Designing a minibinder for a GST N-terminal domain-containing protein

The target is a GST N-terminal domain-containing protein from Clostridia bacterium.

Target sequence, possibly one domain of the protein: MLKLYGTTACPSCRRVLEFARKHNIEVEEKDISTDEQSVKEVLEIGGKRQVPLLVDESANISMYESEEIIDYLKQKYVKEDSLLD

Starting binder: SPSAKEVRRMVDETVEELESKFLKWAEEKGELESAKKKKKVKIDEKNEILNLKVELTAGKEEFVLKLEDVPLKEAAKDLQFLIPFNDIMMN

Predicted starting complex, target first:
Amino acid sequence: MLKLYGTTACPSCRRVLEFARKHNIEVEEKDISTDEQSVKEVLEIGGKRQVPLLVDESANISMYESEEIIDYLKQKYVKEDSLLD
Amino acid sequence: SPSAKEVRRMVDETVEELESKFLKWAEEKGELESAKKKKKVKIDEKNEILNLKVELTAGKEEFVLKLEDVPLKEAAKDLQFLIPFNDIMMN
Repeated sequence: MLKLYGTTACPSCRRVLEFARKHNIEVEEKDISTDEQSVKEVLEIGGKRQVPLLVDESANISMYESEEIIDYLKQKYVKEDSLLD
Repeated sequence: SPSAKEVRRMVDETVEELESKFLKWAEEKGELESAKKKKKVKIDEKNEILNLKVELTAGKEEFVLKLEDVPLKEAAKDLQFLIPFNDIMMN
């Protein structure tokens, strides 16, 4: 299960969500602007007060930085055929 | 569309507000002595793009606020986002 902590008011968060949508990668959005528990989870899981934060529970991995998140999604969840689009 | 000079002024004003709020927060947490502030600002006039990174640390706490490849014409809107975001993360 992929979770993305952030908010759509955040430009970097929108960049990740647009990439995921483009490649049909299903991501559960955890909105830190409306959910105080999600704010706590960002700090507890990632260790910093920063968004976006990606959590891949199937791989027990979390990461900050939109560029790293997109590279990770590209490597693990995007098939070679769709990268040519 | 705002000039690079005008965008730099907006950045400086926003960062000052972020840093002021952070120092007040750090003082309330008893971490003012450990507080550190870093900023990196890049305005690419040719491509009309802003990059901003603000790192604020106190004790074990780390706040990171970024604007990545934001068009200068959107700078005012996206800079205005950083203040309420910072407020949310300070809770």

All structures and binding effects described here come from computation, not experiment.

1. Problem: What does Leu67Gln + Phe81Ile do to the starting binder? Solution: It is predicted to weaken binding greatly. Originally, Leu67 in binder strand 3 rests against target Pro11, while Phe81 in binder helix 2 covers target Thr7, Ala9, Cys10 and Pro11. The variant cannot be placed reliably on the target. Both replacements plausibly take nonpolar cover from this patch, so neither can be blamed alone. The starting binder remains the working design.

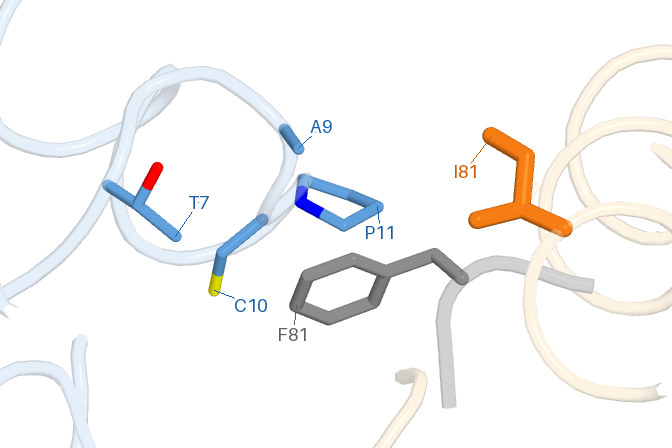
Phe81Ile near target Thr7, Ala9, Cys10 and Pro11, with the variant overlaid on the earlier pose, the old side chain gray, the new one orange and target residues blue. Dashes in these pictures mark polar contacts in a single prediction; the description keeps to bonds found in a majority of the models.

2. Problem: How does the binder fare with Glu62Val + Asn86Leu? Solution: It is predicted to bind far better. In strand 3, Val62 keeps the glutamate's contact with target Lys48 and its backbone-to-backbone hydrogen bond with target Arg49. Position 86 in helix 2 has no lasting target contact before or after, but binder Met89 now reaches target Ile32. Valine suits strands and leucine suits helices, so the pair may steady the binder's fold. Both enter the working design.

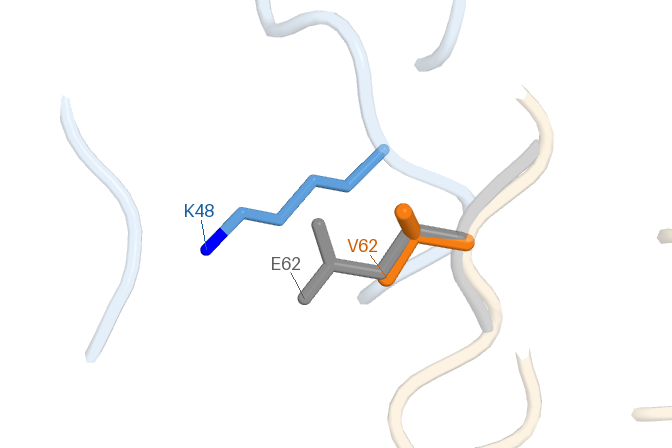
Glu62Val beside target Lys48.

3. Problem: What follows from Glu68Asp + Asp78His? Solution: This design is far inferior by the score and is dropped. In the working design, loop residue Glu68 hydrogen-bonds to target Ser12 and Ser66 and forms a salt bridge with target Arg15. Binder Asp78, in helix 2, touches target Pro11 and pairs with target Arg14. The variant has no dependable bound structure. Shortening one acid and removing another may disturb this basic patch, but their separate effects are unknown.

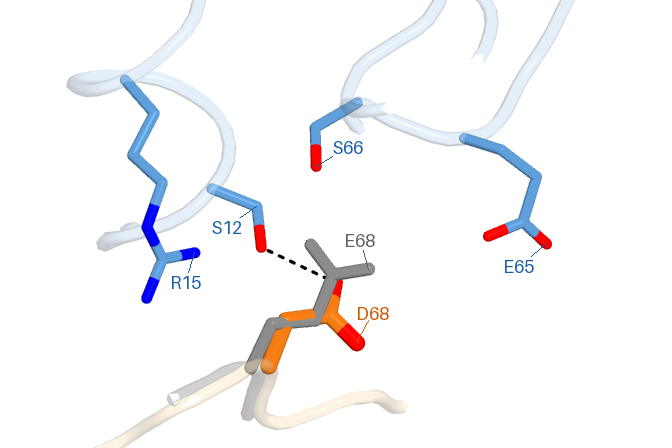
Glu68Asp among target Ser12, Arg15, Glu65 and Ser66.

4. Problem: What is the effect of Glu61Arg in strand 3? Solution: The binder is predicted to bind much worse, so Glu61 stays. The glutamate forms a salt bridge with target Arg49, whereas the arginine variant finds no convincing placement. The likely cause is repulsion, since a positive side chain now sits beside the very arginine to which this strand is hydrogen-bonded.

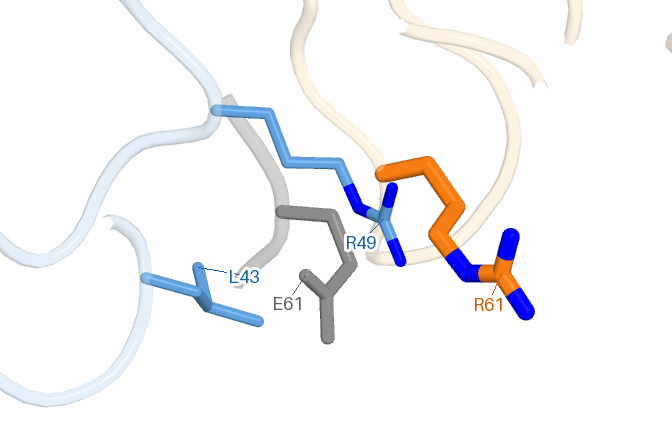
Glu61Arg with target Leu43 and Arg49.

5. Problem: How does Leu72Phe + Asp78Tyr, both in helix 2, compare with the working design? Solution: It is far inferior by the score and is set aside. Binder Leu72 has no persistent target contact, while Asp78 meets target Pro11 and Arg14. With two new rings, the binding arrangement becomes uncertain. Tyrosine may crowd the interface, or phenylalanine may upset the binder's own packing.

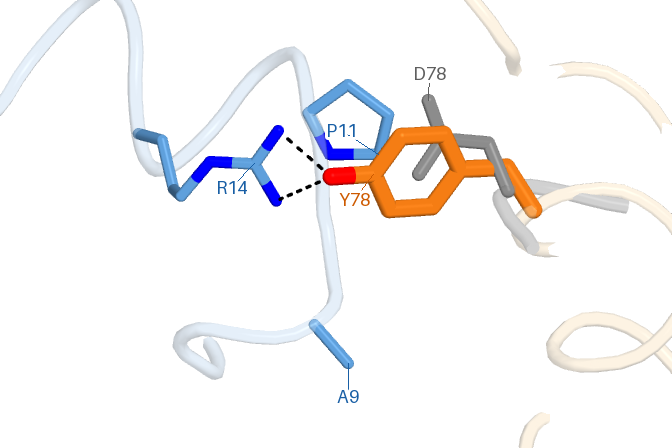
Asp78Tyr near target Ala9, Pro11 and Arg14.

6. Problem: What happens with Glu61Asp + Phe81Thr? Solution: The pair is predicted to weaken binding sharply and is not kept. Asp61 preserves the salt bridge to target Arg49. Thr81, however, only grazes target Ala9, where phenylalanine covers Thr7, Ala9 and Cys10, and binder Phe85 loses target Gln50. The missing ring is the likelier cause, since a small polar side chain cannot span that surface, though the shorter acid may contribute.

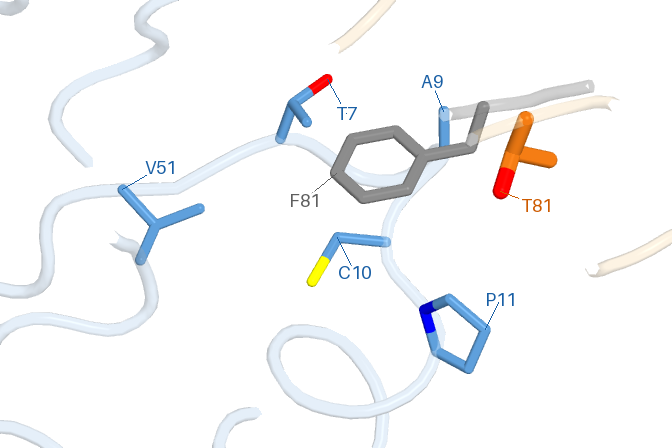
Phe81Thr with target Thr7, Ala9, Cys10, Pro11 and Val51.

7. Problem: Where does Phe63Ile + Asp69Pro + Phe85Gln leave the binder? Solution: It is predicted to bind far worse, and the working design stands. Position 63 in strand 3 still lies against target Arg49, and loop position 69 still just brushes target Arg15. In helix 2, Phe85's packing against target Ile32, Gln50 and Val51 gives way to glancing contacts of Gln85 with target Cys10 and Val51. Binder Met89 picks up target Gln50 and Val51, but Phe81 loses target Thr7 and Cys10. A polar amide probably suits this greasy patch poorly, although proline could also distort the loop.

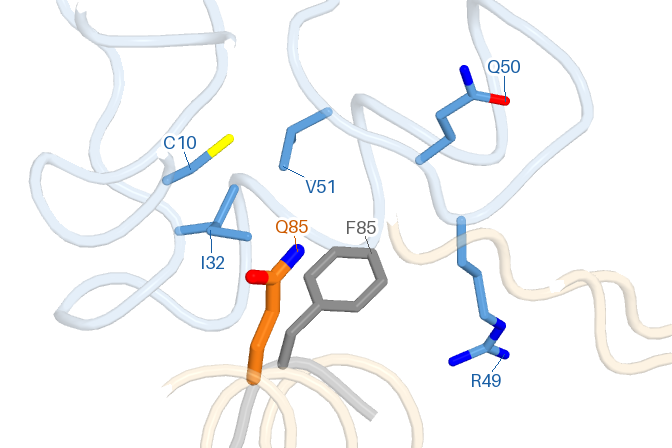
Phe85Gln amid target Cys10, Ile32, Arg49, Gln50 and Val51.

8. Problem: What does Met89Leu do in helix 2? Solution: It is predicted to weaken binding, so methionine stays. Both residues touch target Arg49 and make a backbone hydrogen bond with it, but only methionine extends to target Ile32 and Val42. Elsewhere, binder Val70 and Phe81 lose target Pro11 and Thr7, respectively, while binder Met90 and Asn91 gain target Arg49 and Glu36. The long, flexible methionine seems to reach nonpolar surface that branched leucine cannot.

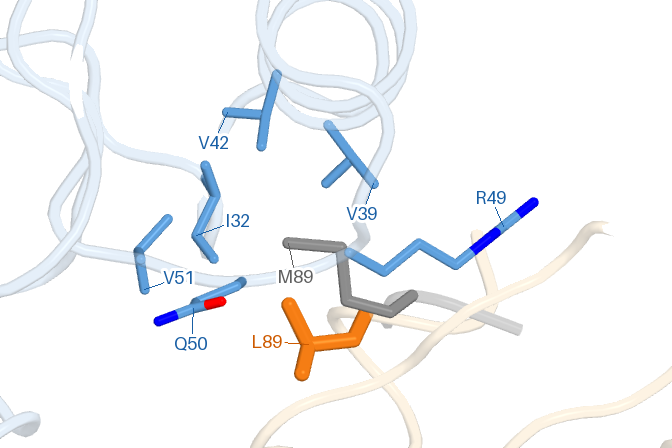
Met89Leu with target residues including Ile32, Val39, Val42 and Arg49.

9. Problem: How does the working design respond to Glu61Gln? Solution: The result is inferior by the score and is not adopted. The salt bridge with target Arg49 becomes a hydrogen bond, and binder Met89 loses target Ile32. Glutamine has glutamate's reach without its charge, so the cost in this design may come from reduced attraction, the lost packing or both.

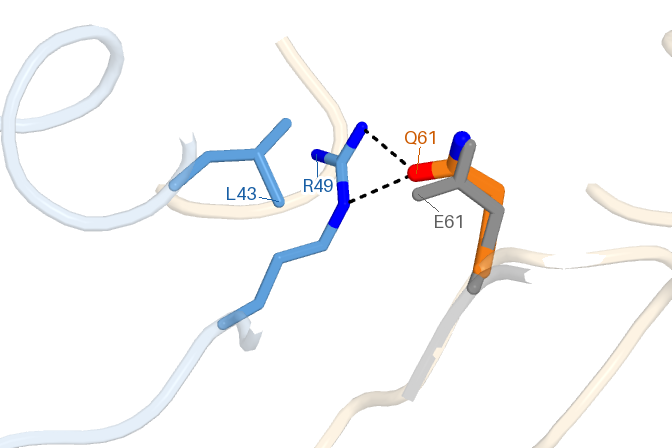
Glu61Gln beside target Leu43 and Arg49.

10. Problem: What comes of Glu68Asp + Glu74Asp + Asp87Asn? Solution: This design is predicted to bind better and becomes the working design. Asp68 retains a backbone hydrogen bond with target Arg15 and stays near the like-charged target Glu65, but gives up the Arg15 salt bridge and the hydrogen bonds to target Ser12 and Ser66. Positions 74 and 87 in helix 2 have no sustained target contact in either form. Binder Lys66 gains packing against target Glu65, yet the contacts do not readily explain the gain. Asp68 is evidently tolerated here, which casts suspicion on His78 in design 3.

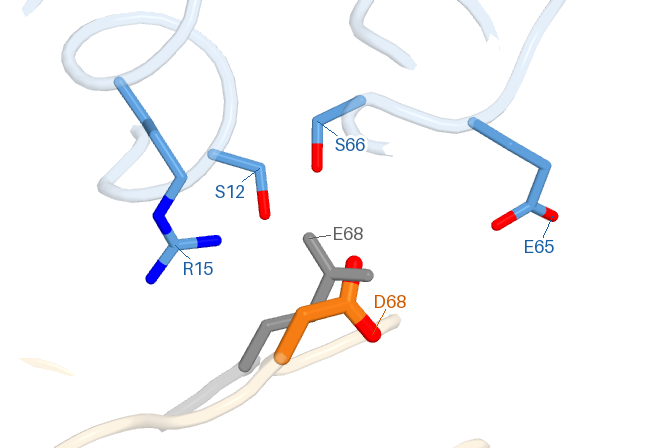
Glu68Asp with target Ser12, Arg15, Glu65 and Ser66.

11. Problem: How does Val64Ala + Asp78Glu + Phe81Leu turn out? Solution: By the score it is far inferior, and it is discarded. Ala64 in strand 3 keeps the backbone bond to target Arg49 and the contact with target Gln50, and Glu78 still engages target Pro11 and Arg14. Leu81 holds target Ala9 but loses Thr7 and Cys10. Among other shifts, binder Trp25 gains target Arg49, binder Glu55 pairs with target Lys48, and binder Lys66 stops packing against target Glu65. Reduced coverage at position 81 is again a plausible cause, though not an isolated one.

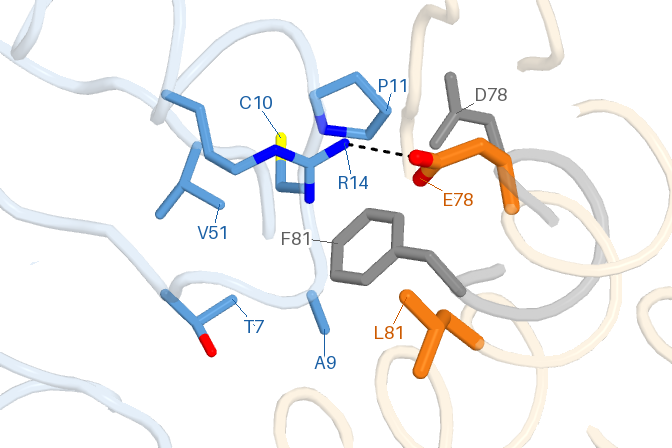
Phe81Leu + Asp78Glu near target Thr7, Ala9, Cys10, Pro11 and Arg14.

12. Problem: What about Phe81Tyr? Solution: Predicted binding is essentially unchanged, and Phe81 is retained. Tyrosine keeps target Ala9 and Cys10 and trades Thr7 for Pro11. Set beside the designs with isoleucine, threonine or leucine here, this suggests that the broad aromatic ring is what matters, with the hydroxyl adding no clear benefit.

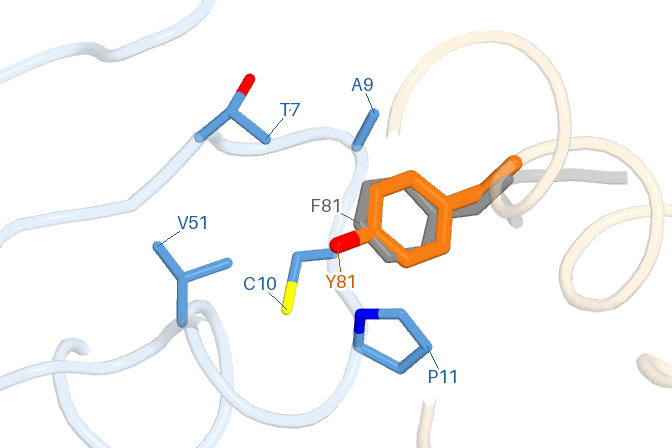
Phe81Tyr with target Thr7, Ala9, Cys10, Pro11 and Val51.

13. Problem: What does Glu61Gln do in the present working design? Solution: The two are about level by the score, and Glu61 remains. As in design 9, a hydrogen bond replaces the salt bridge to target Arg49, but this time no other contact is lost. A neutral polar partner can apparently suffice, depending on the rest of the binder.

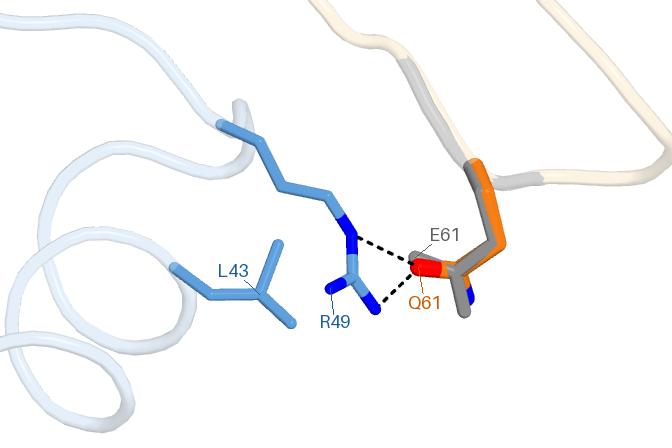
Glu61Gln near target Leu43 and Arg49.

14. Problem: How does Pro84Asp in helix 2 affect the binder? Solution: It is predicted to strengthen binding and joins the working design. Neither residue makes a stable target contact, so the effect appears indirect. Binder Phe85 gains target Arg49, Met89 exchanges target Ile32 for Val39, and Asp78 loses its salt bridge to target Arg14. Proline lacks the backbone NH that helical hydrogen bonding needs, so removing it may let the helix settle more favorably against the target.

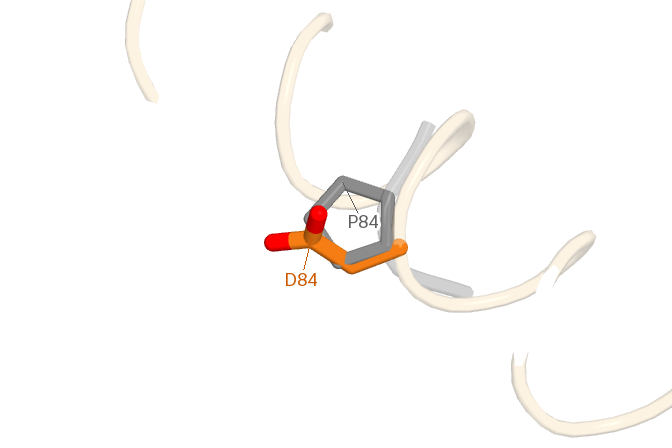
Pro84Asp, with no target residue near enough to be drawn.

15. Problem: What results from Phe63Trp + Asp69Phe + Met89Leu? Solution: The design is predicted to bind much worse and is not carried forward. Trp63 keeps the contact with target Arg49. Phe69 leans on target Glu67, removing a like-charge pairing but losing Asp69's backbone hydrogen bond with target Arg15. Leu89 still touches target Arg49 but loses its backbone bond there, along with target Val39 and Val42. Binder Phe85 also leaves Arg49, although Asp68 gains a hydrogen bond to target Ser12 and Asp78 regains target Arg14. Design 8 implicates Leu89, and the new rings may add to the cost.

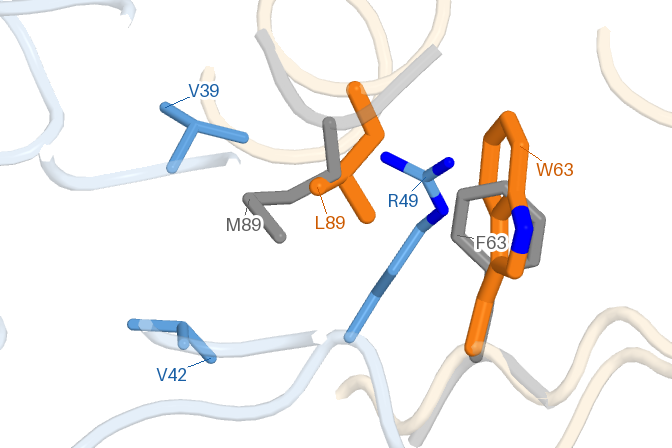
Met89Leu + Phe63Trp with target Val39, Val42 and Arg49.

16. Problem: How does the binder do with Phe81Leu + Ile88Met? Solution: The pair is predicted to weaken binding severely and is rejected. In the working design, Phe81 covers target Thr7, Ala9 and Cys10, and Ile88 sits against target Ile32 and Ser33. No trustworthy complex emerges for the variant. Losing the ring fits the earlier pattern, but altering a second contact on helix 2 may matter too.

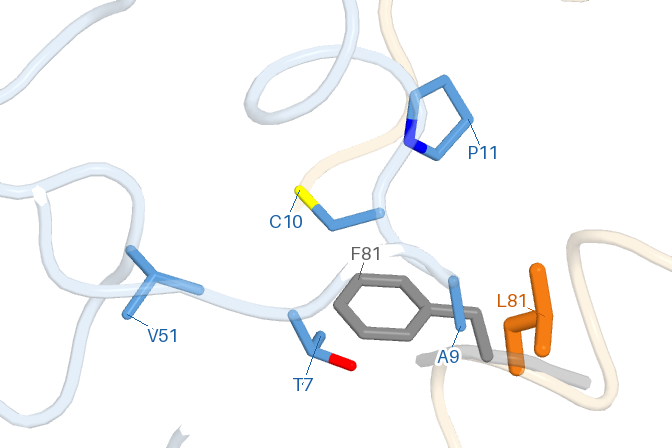
Phe81Leu among target Thr7, Ala9, Cys10, Pro11 and Val51.

The best overall is design 14, which carries Glu62Val + Glu68Asp + Glu74Asp + Pro84Asp + Asn86Leu + Asp87Asn. It is predicted to bind far better than the start, with a confidently modelled interface.

Final binder: SPSAKEVRRMVDETVEELESKFLKWAEEKGELESAKKKKKVKIDEKNEILNLKVELTAGKEVFVLKLDDVPLKDAAKDLQFLIDFLNIMMN

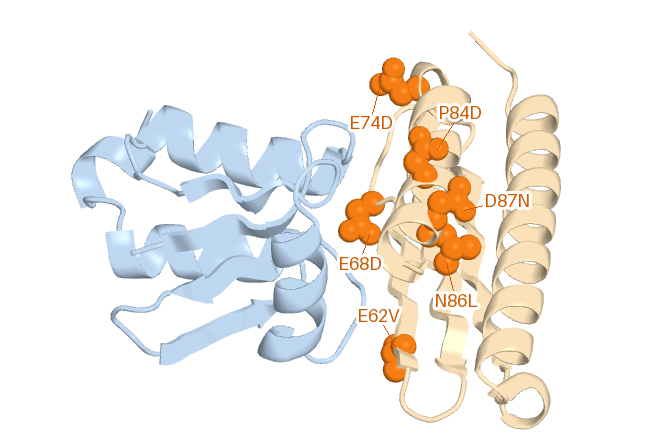
The whole final complex, with the target pale blue, the binder pale orange and side chains that differ from the start as orange spheres.

The predictions favor a binder that holds the target's loop around Arg49 with both a strand and a helix. On the strand, valines at 62 and 64 make backbone hydrogen bonds to target Arg49, Phe63 packs against it, and Lys66 pairs with target Glu65. Position 61 favors glutamate, with glutamine sometimes as good. In the following loop, Asp68 and Asp69 make backbone hydrogen bonds with target Arg15.

On the helix, the favored side chains are large and mostly nonpolar: phenylalanine or tyrosine at 81 over target Ala9 and Cys10, and methionine at 89 reaching target Val39 and Val42. Phe85 on target Ile32 and Val51, Ile88 on target Ile32 and Ser33, and the small Asp78 by target Pro11 also look worth keeping, though they are only replaced in combinations. Residues without target contacts deserve attention too, as replacing Pro84 shows. The predictions argue against a positive charge at 61 and leucine at 89 and, less directly, against rings at 78, nonaromatic residues at 81 and a polar residue at 85.